The target was a response regulator transcription factor from Nitrospirota.

Target sequence: MPTALKKAVVEIKKEVVPNPVKARQITPREMEVLRLAALGFKNREIAEQLGVRPKTVETHRANIMNKLAFRNVAQLVRYAIAKGIIPIDAE

Starting nanobody, numbered sequentially along the chain: QLQLVESGGGLVQAGGSLRLSCTASGSSNMMGWFRQGPGKEREFVAVIQVGNGNTYYVDSVKGRFTISRDNAKNTLYLQMNSLKSEDTAVYYCAALKYAGGRLSSYWGKGTRVTVSS

Co-folded model of the target and the binder:
């Protein structure tokens, strides 16, 4: 596999992963929760989509908010858009 | 396959108003407006979460712009009031659809807004 393709996959993940210091350890599961939360799904809807309990979703959301130093959902939504976590500018 | 067609752009004096429209060919989970000014990067303006109606704006347009959606017509609106020269841009409609565990994005071709002093 050419190095350029592997590099492109890494670059896409970086675009999806939040700011380095506060977002250093956003897990893949937390990223999935972040995407769905940014689209406006409620915890129960996210839990259904991911096959987990709503309490697990609550924990992931709290972890995300802590890691990114977000105080409210509006900051989460704007961040997800700005970082391409919900891909606004996909080619 | 989701198609987005914008309209309503034009030339307007500073302090004036315009309403942009975007008709979507199908359903989506989130719709929004982005803009690209001369020599600038495309920037977020406003989004609406379709399922709950919640809206989010970039700080520079809060209080002046209102995003809304007509569910029956599958049409997204941007009411732009108190326009400033820095609002001059091509405005793009965007939609995000989550289906089958995948998130897909769709873009319109854009509508030009020019704000003159």

Every structure and binding effect here was computed, not measured.

Note on Q to W at position 49: predicted binding went down sharply. The binder's glutamine had hydrogen-bonded to the backbone of target A38 and rested against L39 and G40, where a helix turns into a loop. With tryptophan, no reliable complex emerged. The bulky ring probably could neither fit there nor replace that bond, and the starting design remained the baseline.

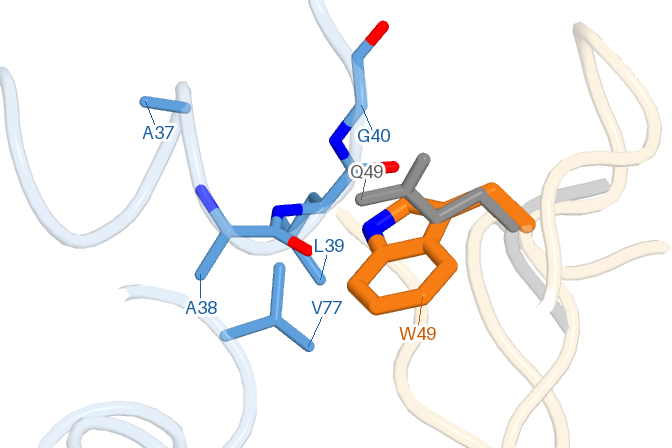
Q to W at position 49, overlaid on the earlier pose, with the old side chain gray, the new one orange and target residues, including A38, L39 and G40, blue. Only one of the repeated predictions is pictured each time, with dashes for its possible hydrogen bonds; a bond that most other predictions lack is treated as absent in the text.

When it came to L to V at position 96, modelled binding got better. The smaller side chain kept leucine's contacts with target L39 and I86 and added I88, although some packing elsewhere was lost. Valine's shape may have let this hydrophobic loop settle more comfortably against the binder. This mutant became the baseline.

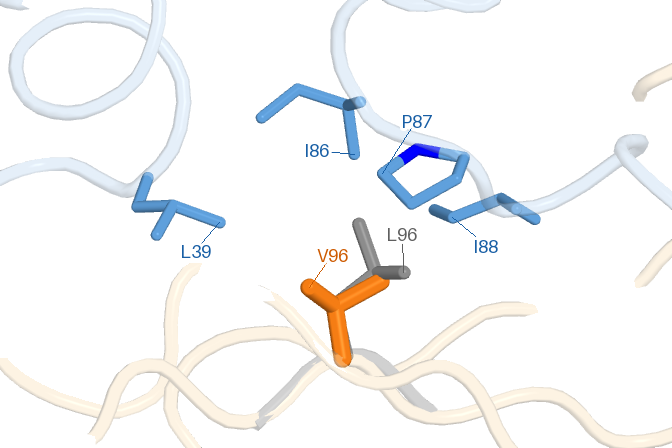
L to V at position 96, beside target L39, I86, P87 and I88.

The sequence containing S to A at position 28 was predicted to bind more tightly. Neither residue touched the target consistently. Packing shifted around target I86 to I88, with binder F34 and V96 picking up P87, but the contacts offered no clear explanation for the gain. A28 joined V96 in the baseline.

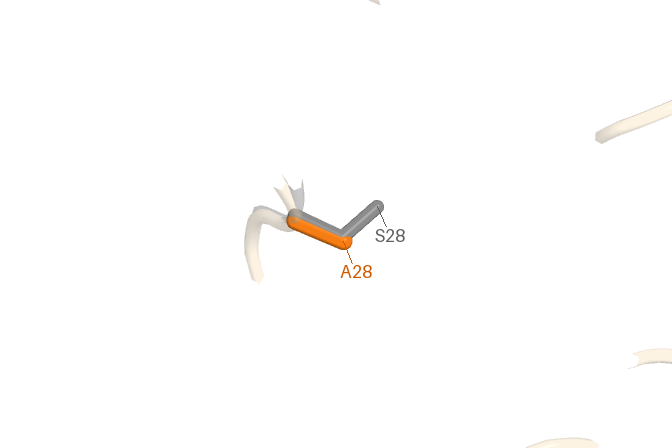
S to A at position 28, with no target residue close enough to draw.

The form of the binder with Y to W at position 98 gripped the target far less tightly in the prediction. Tyrosine had lain against L36, F41 and the target's own Q49. Tryptophan kept those partners, added L39 and hydrogen-bonded to target Q49. However, binder N29 lost target F41, and binder Y57 lost its backbone hydrogen bond to target R78. Accommodating the larger ring may have cost more than it returned.

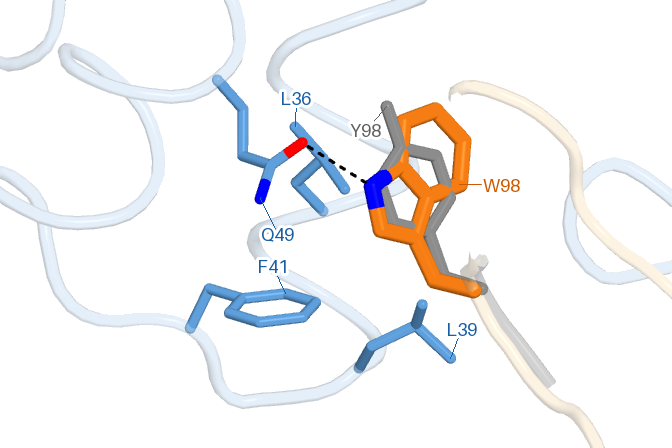
Y to W at position 98, among target L36, L39, F41 and Q49.

Note on Q to W at position 49, this time alongside A28 and V96: predicted binding again fell steeply. The baseline's glutamine still bonded to the backbone of target A38, and the mutant again had no dependable pose. The substitutions elsewhere had apparently made no room for tryptophan.

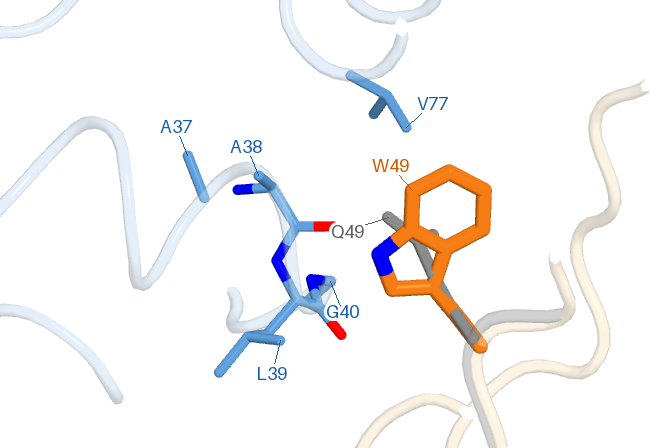
Q to W at position 49, overlaid on the earlier pose near target A37 to G40 and V77.

As for L to D at position 103, computed binding got much worse. Leucine had leaned on target R35, I86 and I88. Aspartate formed a salt bridge with R35 and touched P87, but let go of the isoleucines. A charged group is costly to pull out of water, and the salt bridge seemingly could not make up for the lost hydrophobic packing.

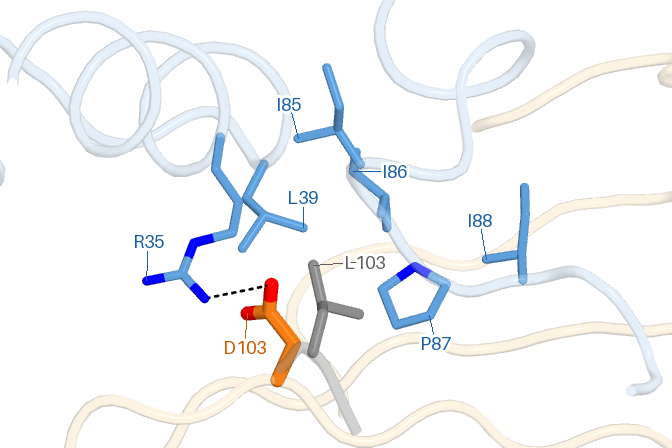
L to D at position 103, with target R35, L39 and I85 to I88.

The sequence containing N to Q at position 52 was predicted to bind far more loosely. Asparagine had only grazed target G40, whereas the longer glutamine hydrogen-bonded to its backbone and reached K42. Meanwhile, binder L103 lost target I86 and binder W107 lost target A90. The extra reach may have unsettled packing elsewhere, though the size of the drop was hard to explain.

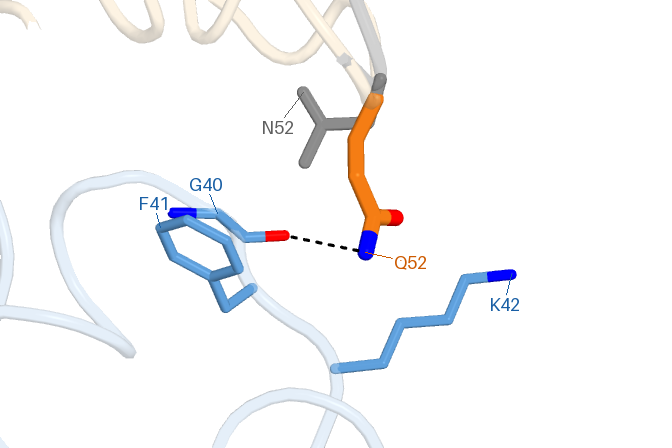
N to Q at position 52, next to target G40, F41 and K42.

The binder with Y to L at position 98 had a much weaker modelled grip. Leucine held on to target F41 but lost tyrosine's contacts with the helical residues L36 and Q49. Being hydrophobic was apparently not enough here without tyrosine's length, flat ring or polar tip.

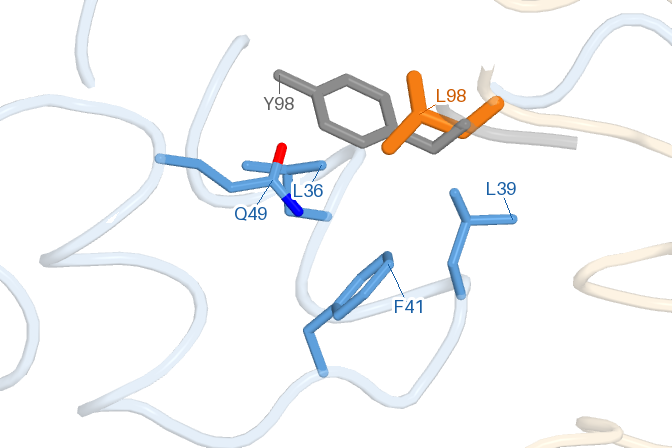
Y to L at position 98, facing target L36, L39, F41 and Q49.

Note on Y to P at position 56: expected binding went down a long way. Both residues sat against A74 and V77 on a target helix, so the direct partners did not explain it. Proline offers less surface than an aromatic ring and constrains the backbone, and either could have mattered.

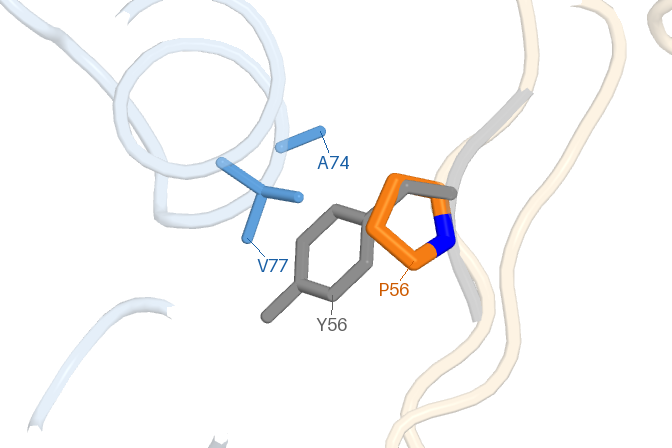
Y to P at position 56, by target A74 and V77, with the old binder overlaid on the new pose.

When it came to V to F at position 96, predicted binding stayed about where it was. Valine had touched target L39, I86 and P87, while phenylalanine kept only I86 and the binder shifted. New packing elsewhere, including binder F34 on target I88 and binder Y56 on target V73, may have balanced the losses. The baseline kept valine.

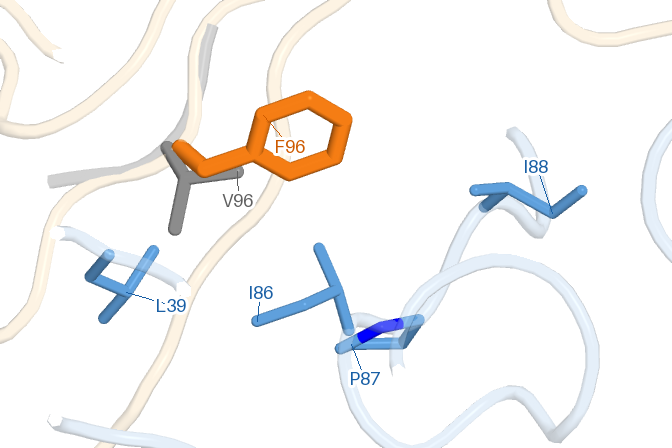
V to F at position 96, near target L39 and I86 to I88, with the old binder overlaid on the new pose.

The sequence containing Y to Q at position 98 bound more loosely in the prediction. Glutamine retained target F41 and hydrogen-bonded to target Q49, but gave up L36. The penalty was milder than with leucine or tryptophan, perhaps because glutamine offered a polar tip without excess bulk. Tyrosine still seemed the better match in shape.

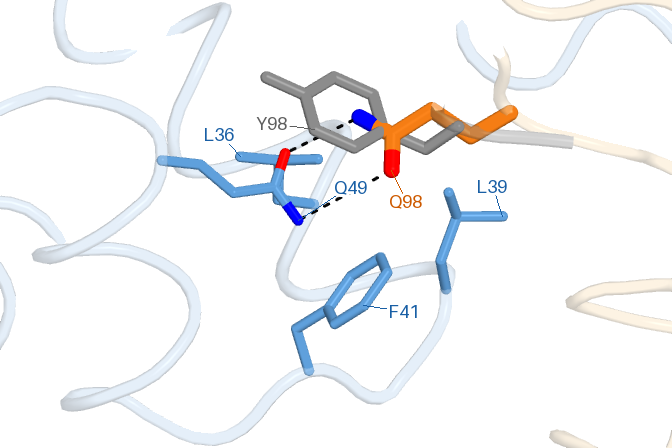
Y to Q at position 98, with target L36, L39, F41 and Q49.

The form with V to L at position 96 was predicted to grip far less tightly. Restoring the original leucine preserved contact with target L39 and I86 but not P87, which also slipped away from binder F34 and S105. Since the larger phenylalanine had been tolerated, leucine's trouble was more likely shape than size.

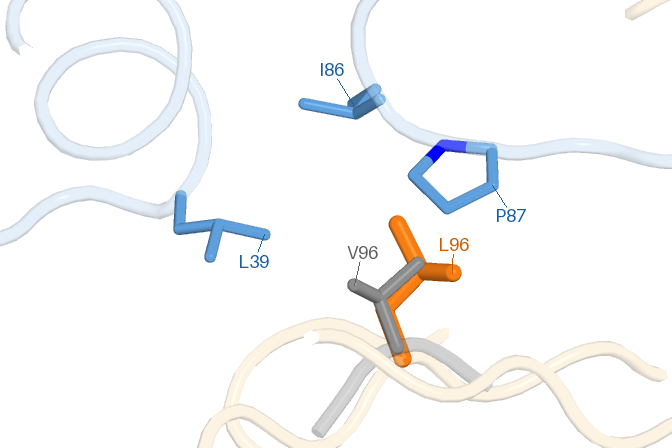
V to L at position 96, against target L39, I86 and P87.

Note on Y to N at position 56: computed binding dropped heavily. Asparagine still met target A74 and V77, although other binder residues lost packing on target P87 and I88. Taken with the proline result, this suggested that the nonpolar patch of helix preferred a broad ring, which a small polar amide could not imitate.

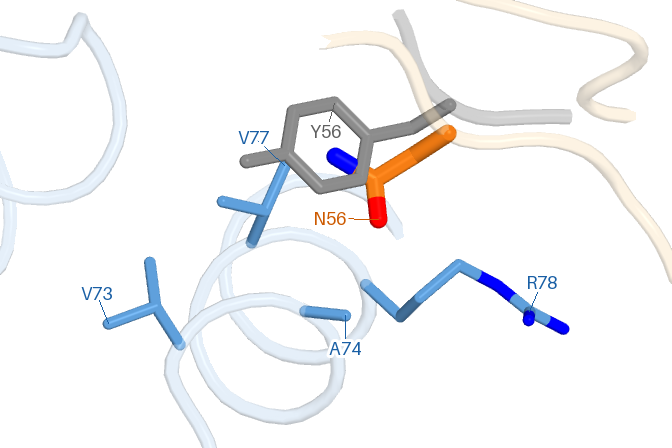
Y to N at position 56, alongside target V73, A74, V77 and R78.

With L to N at position 103, modelled binding got worse. Leucine's packing against target R35, I86 and I88 gave way to glancing contacts, and binder V96 lost I86 too. Asparagine is close to leucine in size, so, as with aspartate, the likely problem was putting a polar group where a hydrophobic one had fitted.

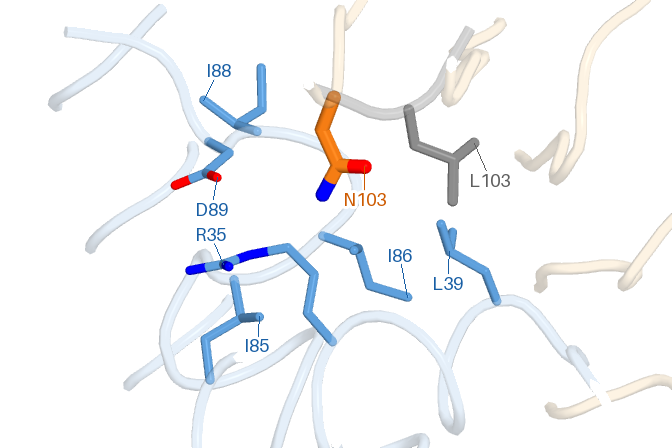
L to N at position 103, near target R35, L39, I86 and I88.

The sequence containing N to Y at position 52 was expected to bind much more loosely. Where asparagine had brushed target G40, tyrosine pressed against G40 and K42 and hydrogen-bonded to E45. Yet binder N29 lost target F41, and binder F34 and V96 lost target P87. As with glutamine, a longer side chain seemed to win local contacts at the expense of the wider fit.

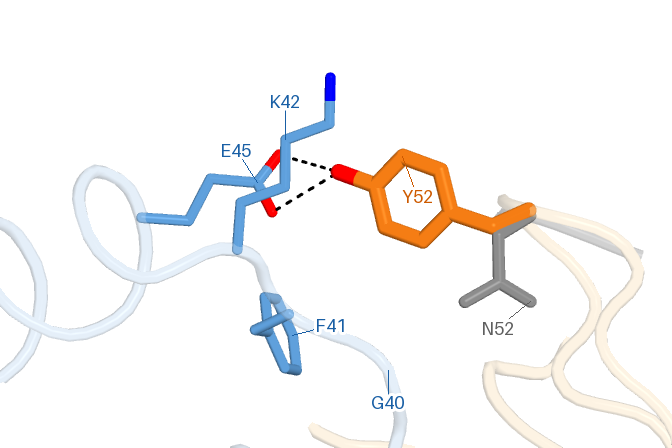
N to Y at position 52, beside target G40, F41, K42 and E45.

The binder carrying S to M at position 105 had a far looser predicted grip. Serine had nestled against target P87 and I88 and hydrogen-bonded to the I88 backbone. Methionine kept the packing but had no hydroxyl for that bond. The binder also shifted, and its Y57 lost the backbone bond to target R78, suggesting that the longer chain was hard to accommodate.

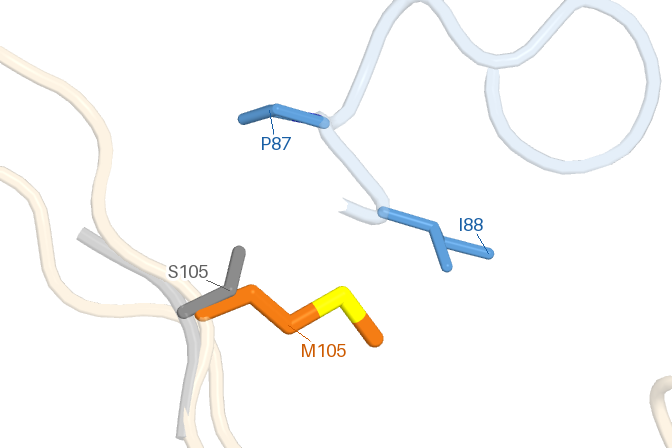
S to M at position 105, by target P87 and I88, with the old binder overlaid on the new pose.

Note on V to Y at position 96: predicted binding went up. Tyrosine gave up valine's contact with target L39, kept I86 and P87, and added a hydrogen bond to the P87 backbone. Binder Y98 picked up L39, while binder S105 lost its hold on target I88. Phenylalanine had merely matched valine, so tyrosine's hydroxyl was the likely advantage. Y96 replaced V96 in the baseline, alongside A28.

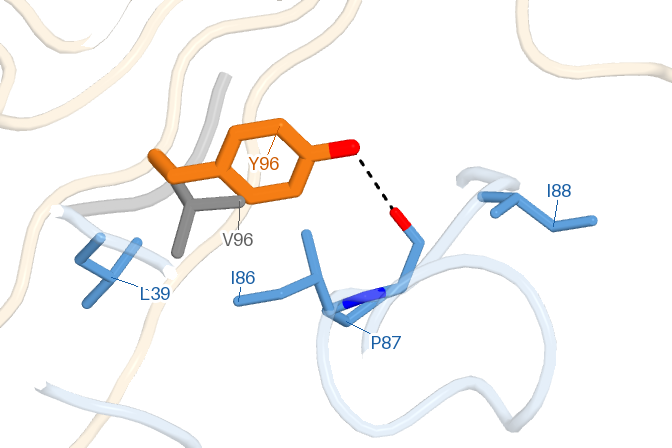
V to Y at position 96, with target L39, I86, P87 and I88.

When it came to L to Y at position 103, computed binding got far worse. In this baseline, leucine bridged target R35 and L39 in the helix and I86 in the loop. Tyrosine lay only on the helix, against R35, L36 and L39, and binder Y96 lost its bond to target P87. The ring may have crowded its neighbours, and leucine stayed.

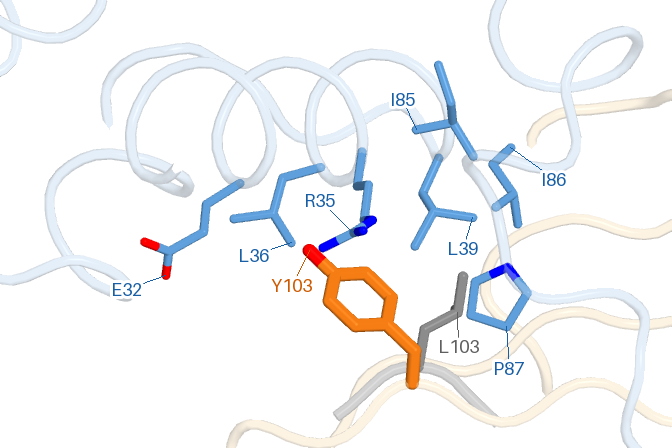
L to Y at position 103, among target R35, L36, L39, I86 and P87.

The sequence containing V to E at position 47 was predicted to bind far more loosely. Valine had rested on I81 in a target helix, and the mutant produced no trustworthy pose. Burying a negative charge against that hydrophobic side chain was the probable obstacle.

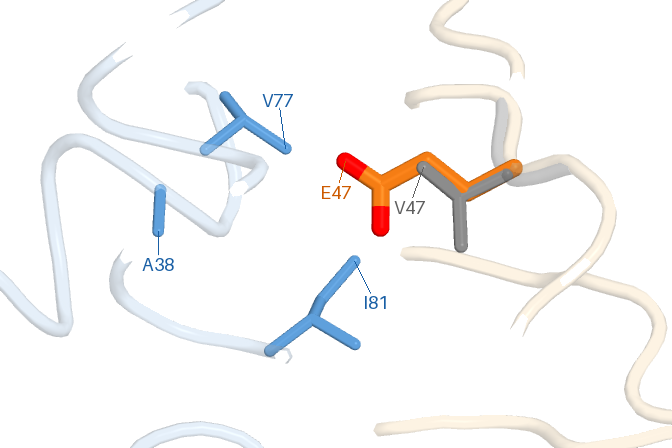
V to E at position 47, overlaid on the earlier pose near target A38, V77 and I81.

The best design overall differed from the start by S to A at position 28 and L to Y at position 96, the latter by way of valine. It was predicted to bind far better than the starting nanobody, with a confidently modelled interface.

Final sequence: QLQLVESGGGLVQAGGSLRLSCTASGSANMMGWFRQGPGKEREFVAVIQVGNGNTYYVDSVKGRFTISRDNAKNTLYLQMNSLKSEDTAVYYCAAYKYAGGRLSSYWGKGTRVTVSS

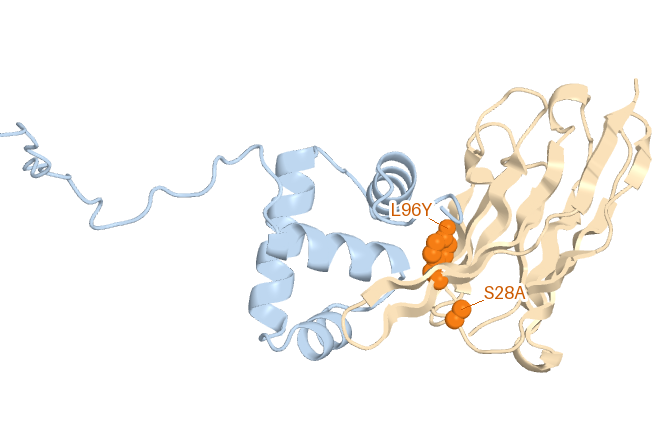
The final complex, with the target pale blue, the binder pale orange and the substituted side chains at positions 28 and 96 as orange spheres.

For this target, the predictions favored hydrophobic packing secured by hydrogen bonds to its backbone. Binder Y96 supplied both at the target's I86 and P87 loop, while binder Q49 bonded to target A38. Tyrosine was the best residue tried at binder position 98, facing target L36, L39, F41 and Q49, and at position 56, covering target V73, A74 and V77. Position 103 did best with a medium-sized hydrophobic leucine, and position 47 with nonpolar valine. Compact residues suited positions 52 and 105, and alanine helped at 28 for unclear reasons. Binder N29, M30, F34, F44 and W107 added packing, and Y57 and D59 held target R78, though none of these was varied.

The predictions argued against charge at binder position 47, polar or aromatic replacements at 103, giving up the tyrosines at 56 and 98, returning to leucine at 96, and extra bulk at 49, 52 or 105. They also gave little reason to chase a new hydrogen bond or salt bridge for its own sake, since several mutants gained one and still fared worse as packing elsewhere came undone.